# Reshaping a nanobody against a Bacteroidales Toprim domain protein

A phenylalanine on a helix of the target, a Toprim domain-containing protein from Bacteroidales, meets the aromatic framework of a 121-residue nanobody. Hydrophobic neighbors extend this patch, and polar loops border it. All structures and binding effects described here are predicted by computation, not measured.

Target sequence: MSFKGCIAPKAVTTIKRGADRLQIFEGFMDFLSWQTLNPSSTCDAIVLNSLALLPRIKEQIAGYREVESFLDNDDAGHKSFAVLKQMLPQIVDGAVRYREHKDLNEWLVAQSQLKCKQPLLPTTKRGIRR

Starting nanobody: QVQLQESGGGLVQPGGSLRLSCAASGRTLSRRPASWFRQAPGKEREFVATAMPSGDNTFYADSVQGRFTVSRDNAKNTVYLQMNSLKPEDTAVYYCAILGLNPSGKRQLYWGQGTQVTVSS

This is the structural model for those sequences.
Amino acid sequence: MSFKGCIAPKAVTTIKRGADRLQIFEGFMDFLSWQTLNPSSTCDAIVLNSLALLPRIKEQIAGYREVESFLDNDDAGHKSFAVLKQMLPQIVDGAVRYREHKDLNEWLVAQSQLKCKQPLLPTTKRGIRR
Amino acid sequence: QVQLQESGGGLVQPGGSLRLSCAASGRTLSRRPASWFRQAPGKEREFVATAMPSGDNTFYADSVQGRFTVSRDNAKNTVYLQMNSLKPEDTAVYYCAILGLNPSGKRQLYWGQGTQVTVSS
């Protein structure tokens, strides 16, 4: 209720940390869940909030050495990744990590339940997670 | 269930400072990301800052980076937003939010009622 006071244009959220690597998240919940399970991550981030905003980030994403996206595993997410791939052919499709889940957040919840009793260890290189 | 109570808003001159507090009850903040959002009249609510459970891991929207500092005091179950070098564009209702689980086990944000910050001469 308190979040929906009026209708306004959606905007992309940019989080800059001075990194040369960028992660693109579809929603803020995905971003928070990723950071919870990957506390050592220092990448810059974009939270789209709406897939209709993809054209606005074209120039921004071109400035990064590495870009990885975390879109939903639905028709809209797949079409949007194809658009990103046309903008930046070297973009990494992070959705391969959670092909059996609806989105990144659902997968990360499942991962945290498996690891909640033990300290997390570095298990993969940046950009590759299972 | 969790309840969040923001405080510390008010009227301040450009260039001034305010410190917002968000006290939580019903759940501890120590294992949860805690975030600040804001909503100006006629605009969508936008992300401001988040403090992750590990105390050094913080994130800021580009528009506030270098001016705002988010922190937490787990002993008081409270998260803070220190706002410096305030500008008229920072005028908004500021909301505290924490990441939790709904009854179906899905992650969702739980929101406070908000505190008004007005930056004006």

Numbering is sequential along each chain, with no antibody scheme. Initially, nanobody Phe37 and Phe47 cover that phenylalanine, target Phe28, while nanobody Glu44 and Asp62 form salt bridges with target Lys10 and Lys16, respectively. Each variant is compared with the parent sequence, the best design so far. All changes are in the nanobody.

## p.Leu99Ala

Leu99 in CDR3 rests against target Met29 and Leu32. With alanine here, computed binding goes up, and the variant becomes the parent sequence. Ala99 only grazes those residues, while nanobody Arg107 gains contact with target Leu108. The smaller side chain may let CDR3 settle more comfortably.

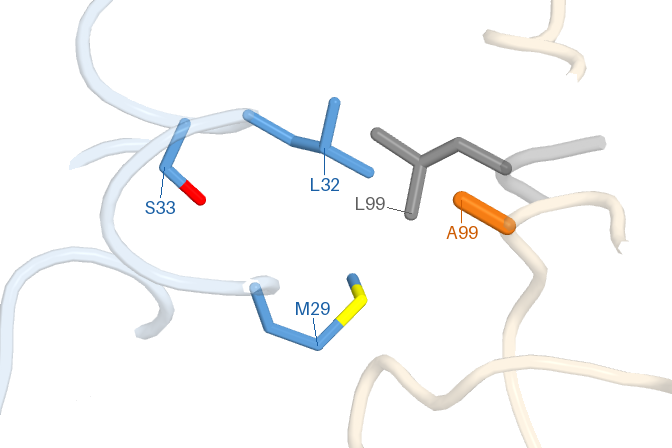
The p.Leu99Ala change beside target Met29, Leu32 and Ser33, with the old side chain gray, the new one orange and target residues blue. The close-ups each come from a single predicted structure, whose polar contacts are dashed; the text goes by what most predictions agree on, which may be fewer bonds.

## p.Asn57Arg and p.Tyr110Glu

Asn57 in CDR2 hydrogen-bonds to the backbone of target Pro39; Tyr110 in CDR3 makes no lasting contact. The pair is computed to be favorable, and both changes carry forward.

Arg57 hydrogen-bonds to the backbone of target Gln35, Pro39 and Ser41, and to the Gln35 side chain. Its long reach and multiple donors plausibly outweigh repulsion from nearby target Arg17. Glu110 stays off the interface, though its contribution is not isolated.

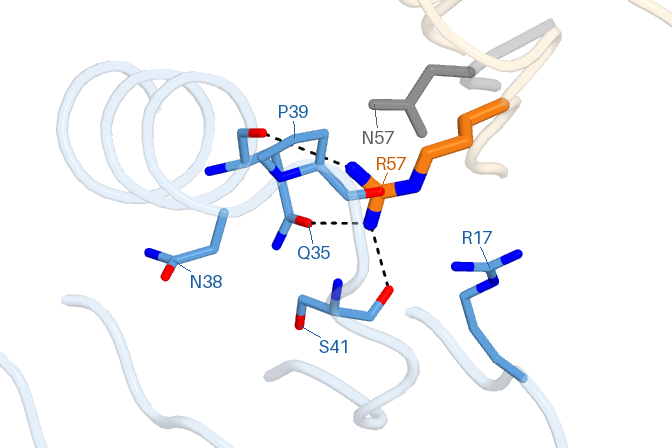
The p.Asn57Arg change near target Arg17, Gln35, Pro39 and Ser41.

## p.Arg57Gln

Glutamine replaces the arginine bonded to target Gln35, Pro39 and Ser41. This variant ranks worse. Gln57 still leans on Pro39 but loses the hydrogen bonds, suggesting that they matter more than relieving charge repulsion.

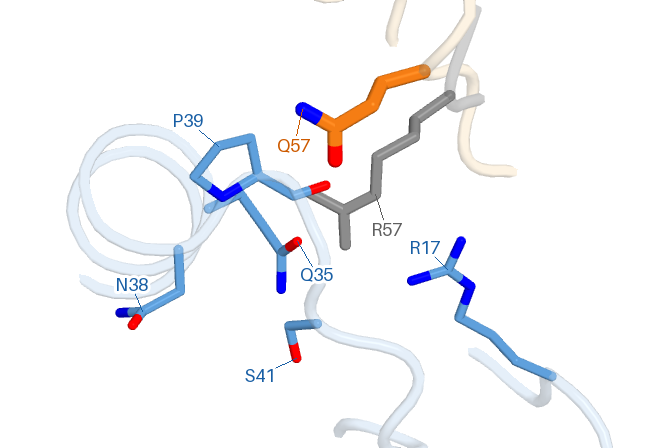
The p.Arg57Gln change near target Gln35, Pro39 and Ser41.

## p.Leu109Met

Leu109 in CDR3 lies against target Phe28 and Met29. Methionine leaves computed binding essentially unchanged, so leucine stays. Met109 touches the same residues, apparently serving as an equivalent hydrophobic cover.

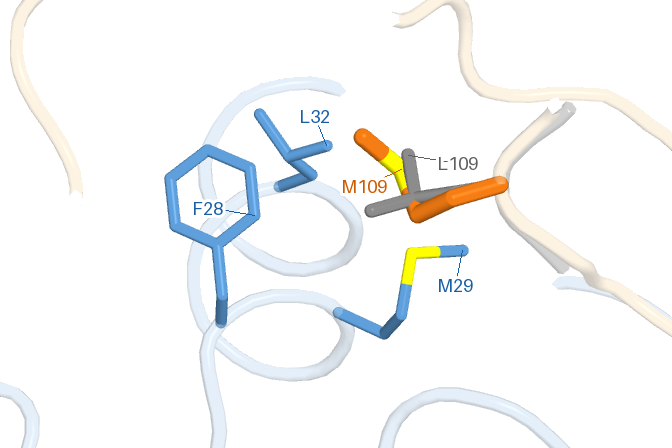
The p.Leu109Met change beside target Phe28, Met29 and Leu32.

## p.Lys106Asn

Lys106 in CDR3 has no persistent target partner in the parent sequence. The asparagine variant ranks about level and is not adopted. Asn106 finds no partner either, so the charge seems unimportant here.

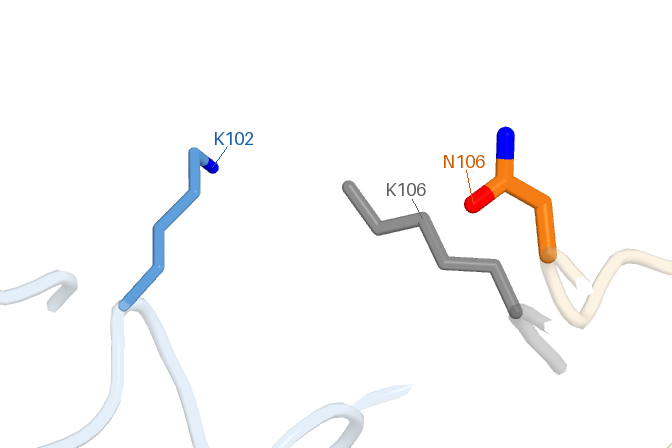
The p.Lys106Asn change, shown with target Lys102.

## p.Arg57Gln, p.Thr58Asp and p.Leu109Met

The earlier changes at 57 and 109 now accompany one at CDR2 Thr58, which brushes target Arg17. The modelled interaction gets much weaker. Gln57 hydrogen-bonds only to the backbone of target Pro39, and Asp58 makes no stable contact. Since the drop exceeds that from Gln57 alone and Met109 alone is neutral, Asp58 or the combination probably adds a cost.

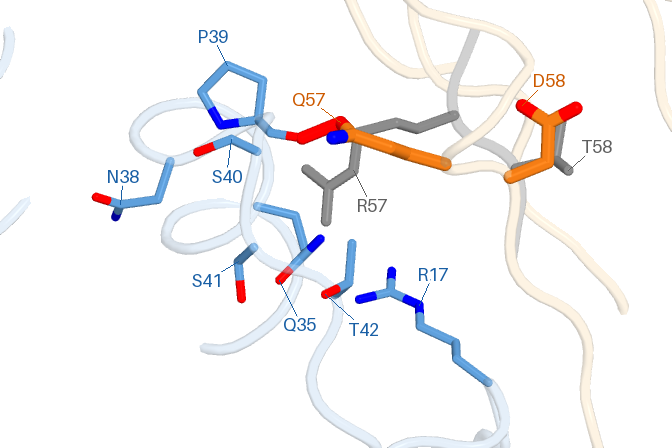
The p.Arg57Gln and p.Thr58Asp changes near target Arg17, Pro39 and Ser40.

## p.Arg57Met and p.Thr58Val

Hydrophobic residues replace Arg57, bonded to the target loop, and Thr58, beside target Arg17. Computed binding goes down sharply. Met57 only skims target Gln35 and Pro39, and Val58 is out of contact. Methionine has length but no side-chain donors, a likely part of the loss.

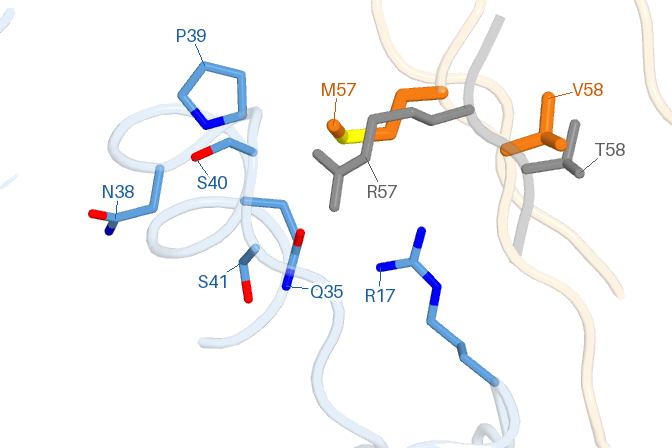
The p.Arg57Met and p.Thr58Val changes near target Arg17, Gln35 and Pro39.

## p.Lys106Trp and p.Leu109Tyr

Aromatic rings replace the unpartnered Lys106 and Leu109, which covers target Phe28 and Met29. The result is far inferior by the score. Trp106 grazes target Asn105 and Val109, and Tyr109 adds target Leu32. However, nanobody Ser35 loses target Phe28 and nanobody Arg107 loses target Leu108, so the added bulk may displace its neighbors.

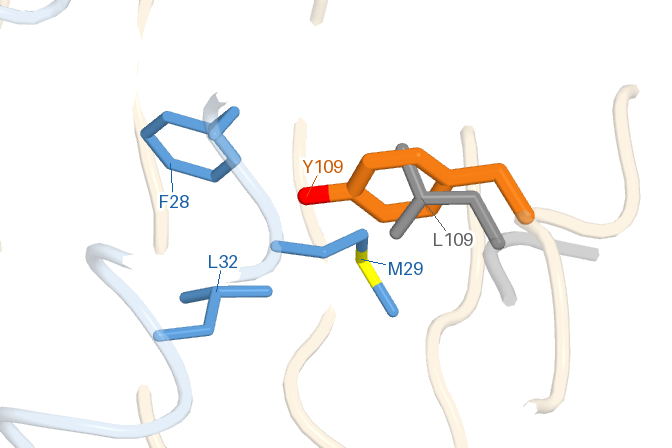
The p.Leu109Tyr change beside target Phe28, Met29 and Leu32.

## p.Ser54His, p.Arg57Ser and p.Phe59Met

In CDR2, Ser54 is unengaged, Arg57 holds the target loop, and Phe59 nestles among target Ile15, Arg17, Phe31 and Gln35. Together these changes are computed to be strongly unfavorable. His54 gains nothing, Ser57 lacks arginine's hydrogen bonds, and Met59 loses target Ile15. Either loss could contribute.

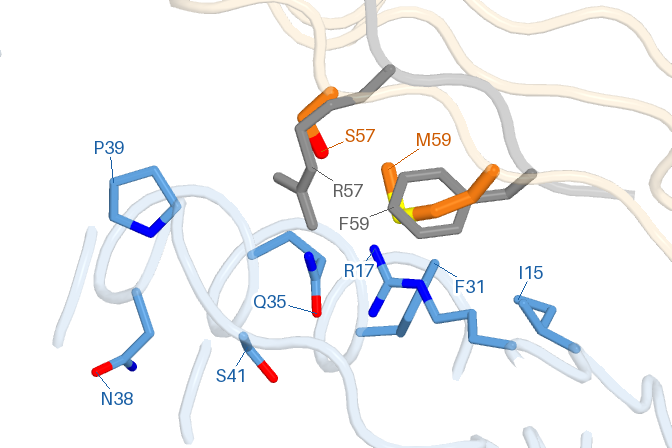
The p.Arg57Ser and p.Phe59Met changes near target Ile15, Arg17, Phe31, Gln35 and Pro39.

## p.Met52Ile and p.Arg107Gly

Met52 in CDR2 touches target Gln35. Arg107 in CDR3 lies along target Met29, Asn105, Leu108 and Val109, hydrogen-bonding to target Ser33 and, through its backbone, to Asn105. The variant ranks much worse.

Ile52 adds target Thr36, but Gly107 keeps only faint contacts and the pose shifts. Removing the side chain at 107 probably costs an anchor, although the two changes are not separated.

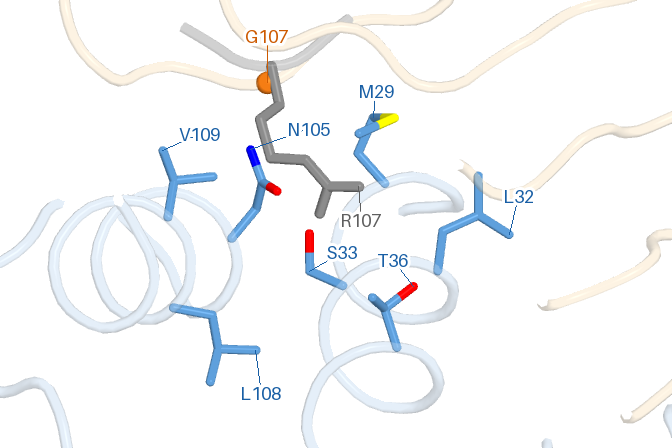
The p.Arg107Gly change near target Met29, Ser33, Asn105, Leu108 and Val109.

## p.Phe59Gln

This time only Phe59 changes, in its niche among target Ile15, Arg17, Phe31 and Gln35. Computed binding goes down steeply. Gln59 hydrogen-bonds to target Arg17 and Gln35 and still touches Phe31, but loses Ile15. New polar bonds, which compete with water, apparently cannot replace the ring's broad nonpolar contact.

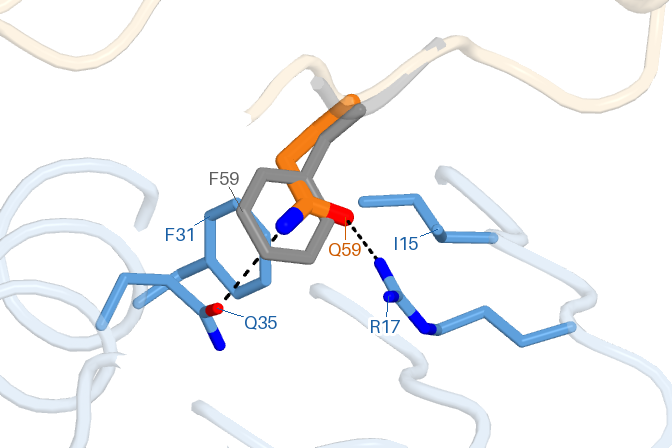
The p.Phe59Gln change among target Ile15, Arg17, Phe31 and Gln35.

## p.Thr50Lys

Thr50 in CDR2 lightly touches target Phe28 and Leu32. With lysine, the modelled interaction becomes far weaker. Lys50 hydrogen-bonds to target Gln35, Thr36 and the Leu32 backbone, but in a different pose. A long, charged side chain probably does not fit the original arrangement.

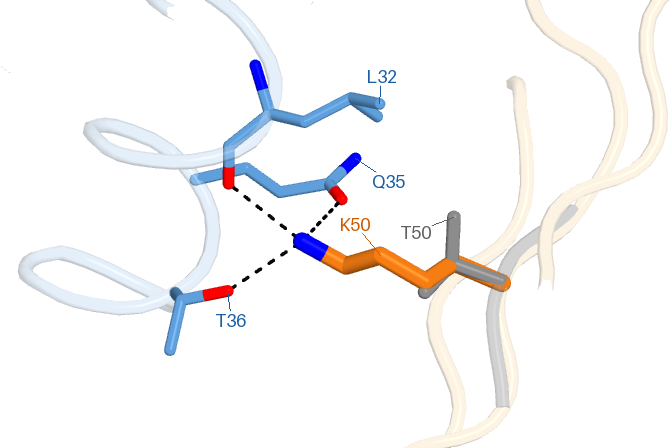
The p.Thr50Lys change near target Leu32, Gln35 and Thr36, with the old binder laid onto the new pose.

## p.Arg57Leu, p.Gly105Arg and p.Leu109Gly

Arg57 bonds to the target loop, CDR3 Gly105 skims target Val109, and Leu109 covers target Phe28 and Met29. Replacing all three is markedly inferior by the score. The prediction yields no reliable binding arrangement, so contacts cannot explain the result, though stripping both polar and hydrophobic anchors is a plausible cause.

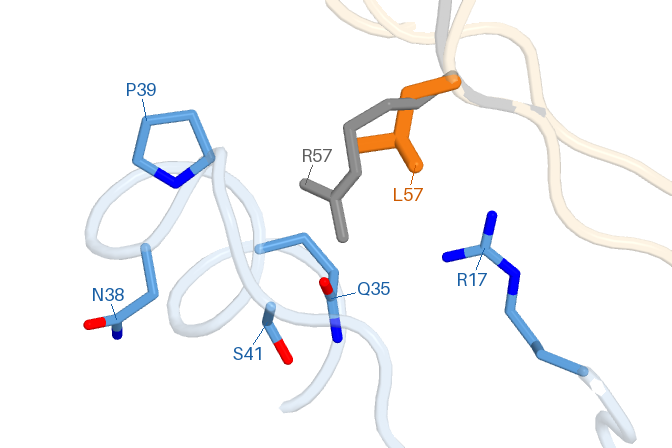
The p.Arg57Leu change near target Gln35, Pro39 and Ser41, with the variant laid onto the earlier design's pose.

## p.Leu101Pro, p.Arg107Leu and p.Gln108Val

In CDR3, Leu101 and Gln108 brush target Val109 and Met29, respectively, while Arg107 spans target Met29 and Leu108 and hydrogen-bonds to target Ser33. The modelled interaction gets stronger, and all three changes enter the parent sequence.

Leu107 gives up the Ser33 bond but nests among target Met29, Leu32 and Leu108, keeping its backbone bond to target Asn105. Pro101 and Val108 contribute little direct contact. Leucine plausibly suits this nonpolar surface, and proline may stiffen the loop, but the credit cannot be divided.

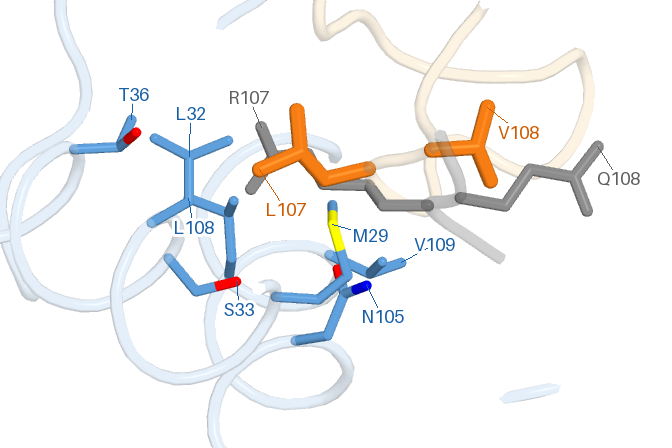
The p.Arg107Leu and p.Gln108Val changes near target Met29, Leu32, Asn105 and Leu108.

## p.Arg57Ile and p.Ala99Gly

Arg57 retains its network around target Pro39, and Ala99 just reaches target Leu32. This pair is computed to be very unfavorable. Ile57 touches Pro39 without hydrogen bonds, and Gly99 loses contact. The missing network is the likelier cause, though glycine may also loosen CDR3.

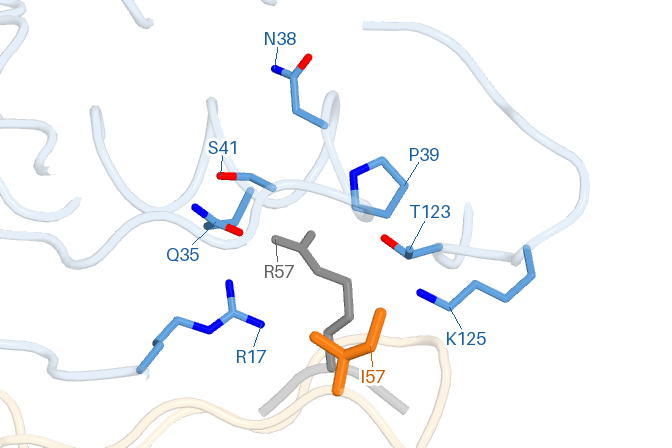
The p.Arg57Ile change near target Gln35, Pro39 and Ser41.

## p.Gly105Pro and p.Lys106Arg

Gly105 grazes target Val109, and Lys106 now rests against target Asn105. The variant ranks far worse. Pro105 makes only light contacts, Arg106 disengages, and nanobody Leu107 loses its backbone bond to target Asn105. Proline may force an unsuitable turn where glycine is flexible.

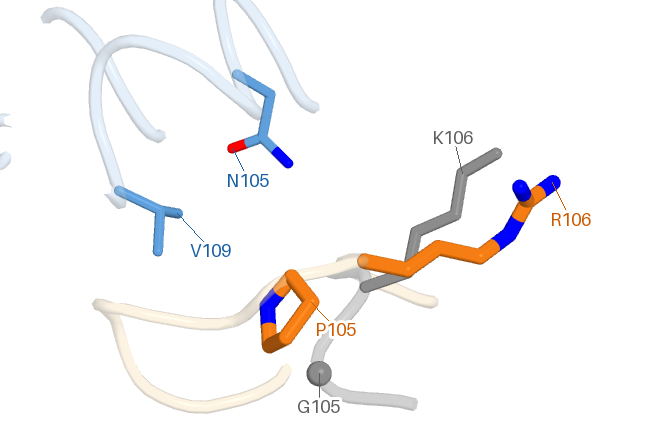
The p.Gly105Pro and p.Lys106Arg changes near target Asn105 and Val109, with the old binder laid onto the new pose.

## p.Arg57Ser, p.Phe59Arg and p.Leu109Val

These changes replace the residues holding the target's Pro39 loop, Ile15 niche and Phe28 patch. Computed binding goes down drastically, and no dependable pose emerges. Without contacts to inspect, one can only suspect that too many anchors are disturbed at once.

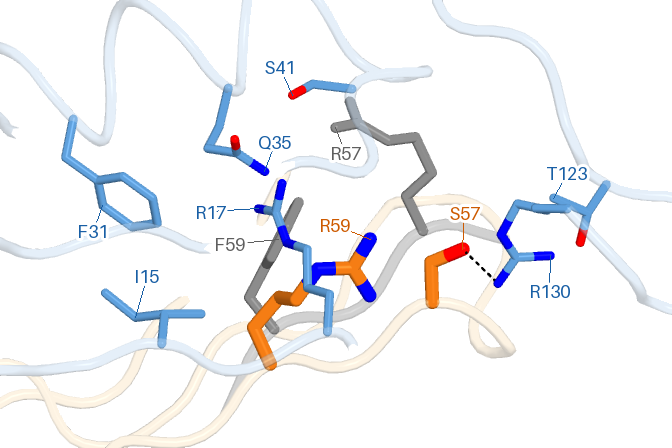
The p.Arg57Ser and p.Phe59Arg changes near target Ile15, Arg17, Phe31, Gln35 and Ser41.

## What the predictions favor

The best design combines p.Asn57Arg, p.Leu99Ala, p.Leu101Pro, p.Arg107Leu, p.Gln108Val and p.Tyr110Glu. It ranks far better than the start, with a confidently predicted interface.

Final nanobody: QVQLQESGGGLVQPGGSLRLSCAASGRTLSRRPASWFRQAPGKEREFVATAMPSGDRTFYADSVQGRFTVSRDNAKNTVYLQMNSLKPEDTAVYYCAIAGPNPSGKLVLEWGQGTQVTVSS

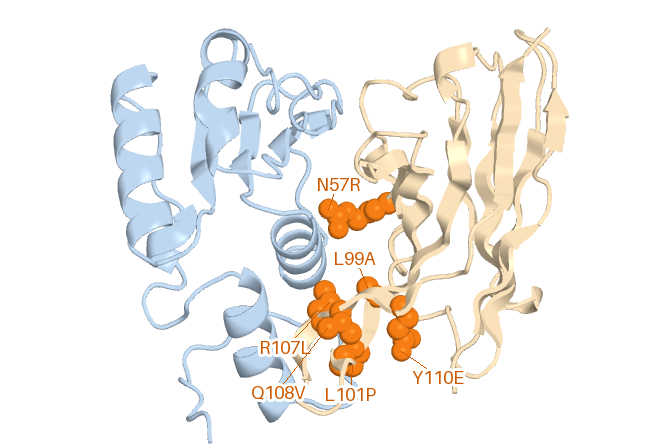
The final complex, with the target pale blue, the binder pale orange and side chains that differ from the start as orange spheres.

The predictions favor hydrophobic cover over target Phe28, Met29, Leu32 and Leu108, supplied by nanobody Phe37, Phe47, Leu107 and leucine or methionine at 109, with a small alanine at 99. In CDR2 they favor an aromatic ring at 59 and arginine at 57 to donate hydrogen bonds to the target backbone. Framework Glu44 and Asp62 remain beside target Lys10 and Lys16, though no variant tests them.

The models argue against replacing Arg57 with shorter or nonpolar residues, putting glutamine at 59 or introducing lysine at 50. Less certainly, because these changes come in combinations, they disfavor added aromatic bulk in CDR3, proline at 105 and glycine at 107.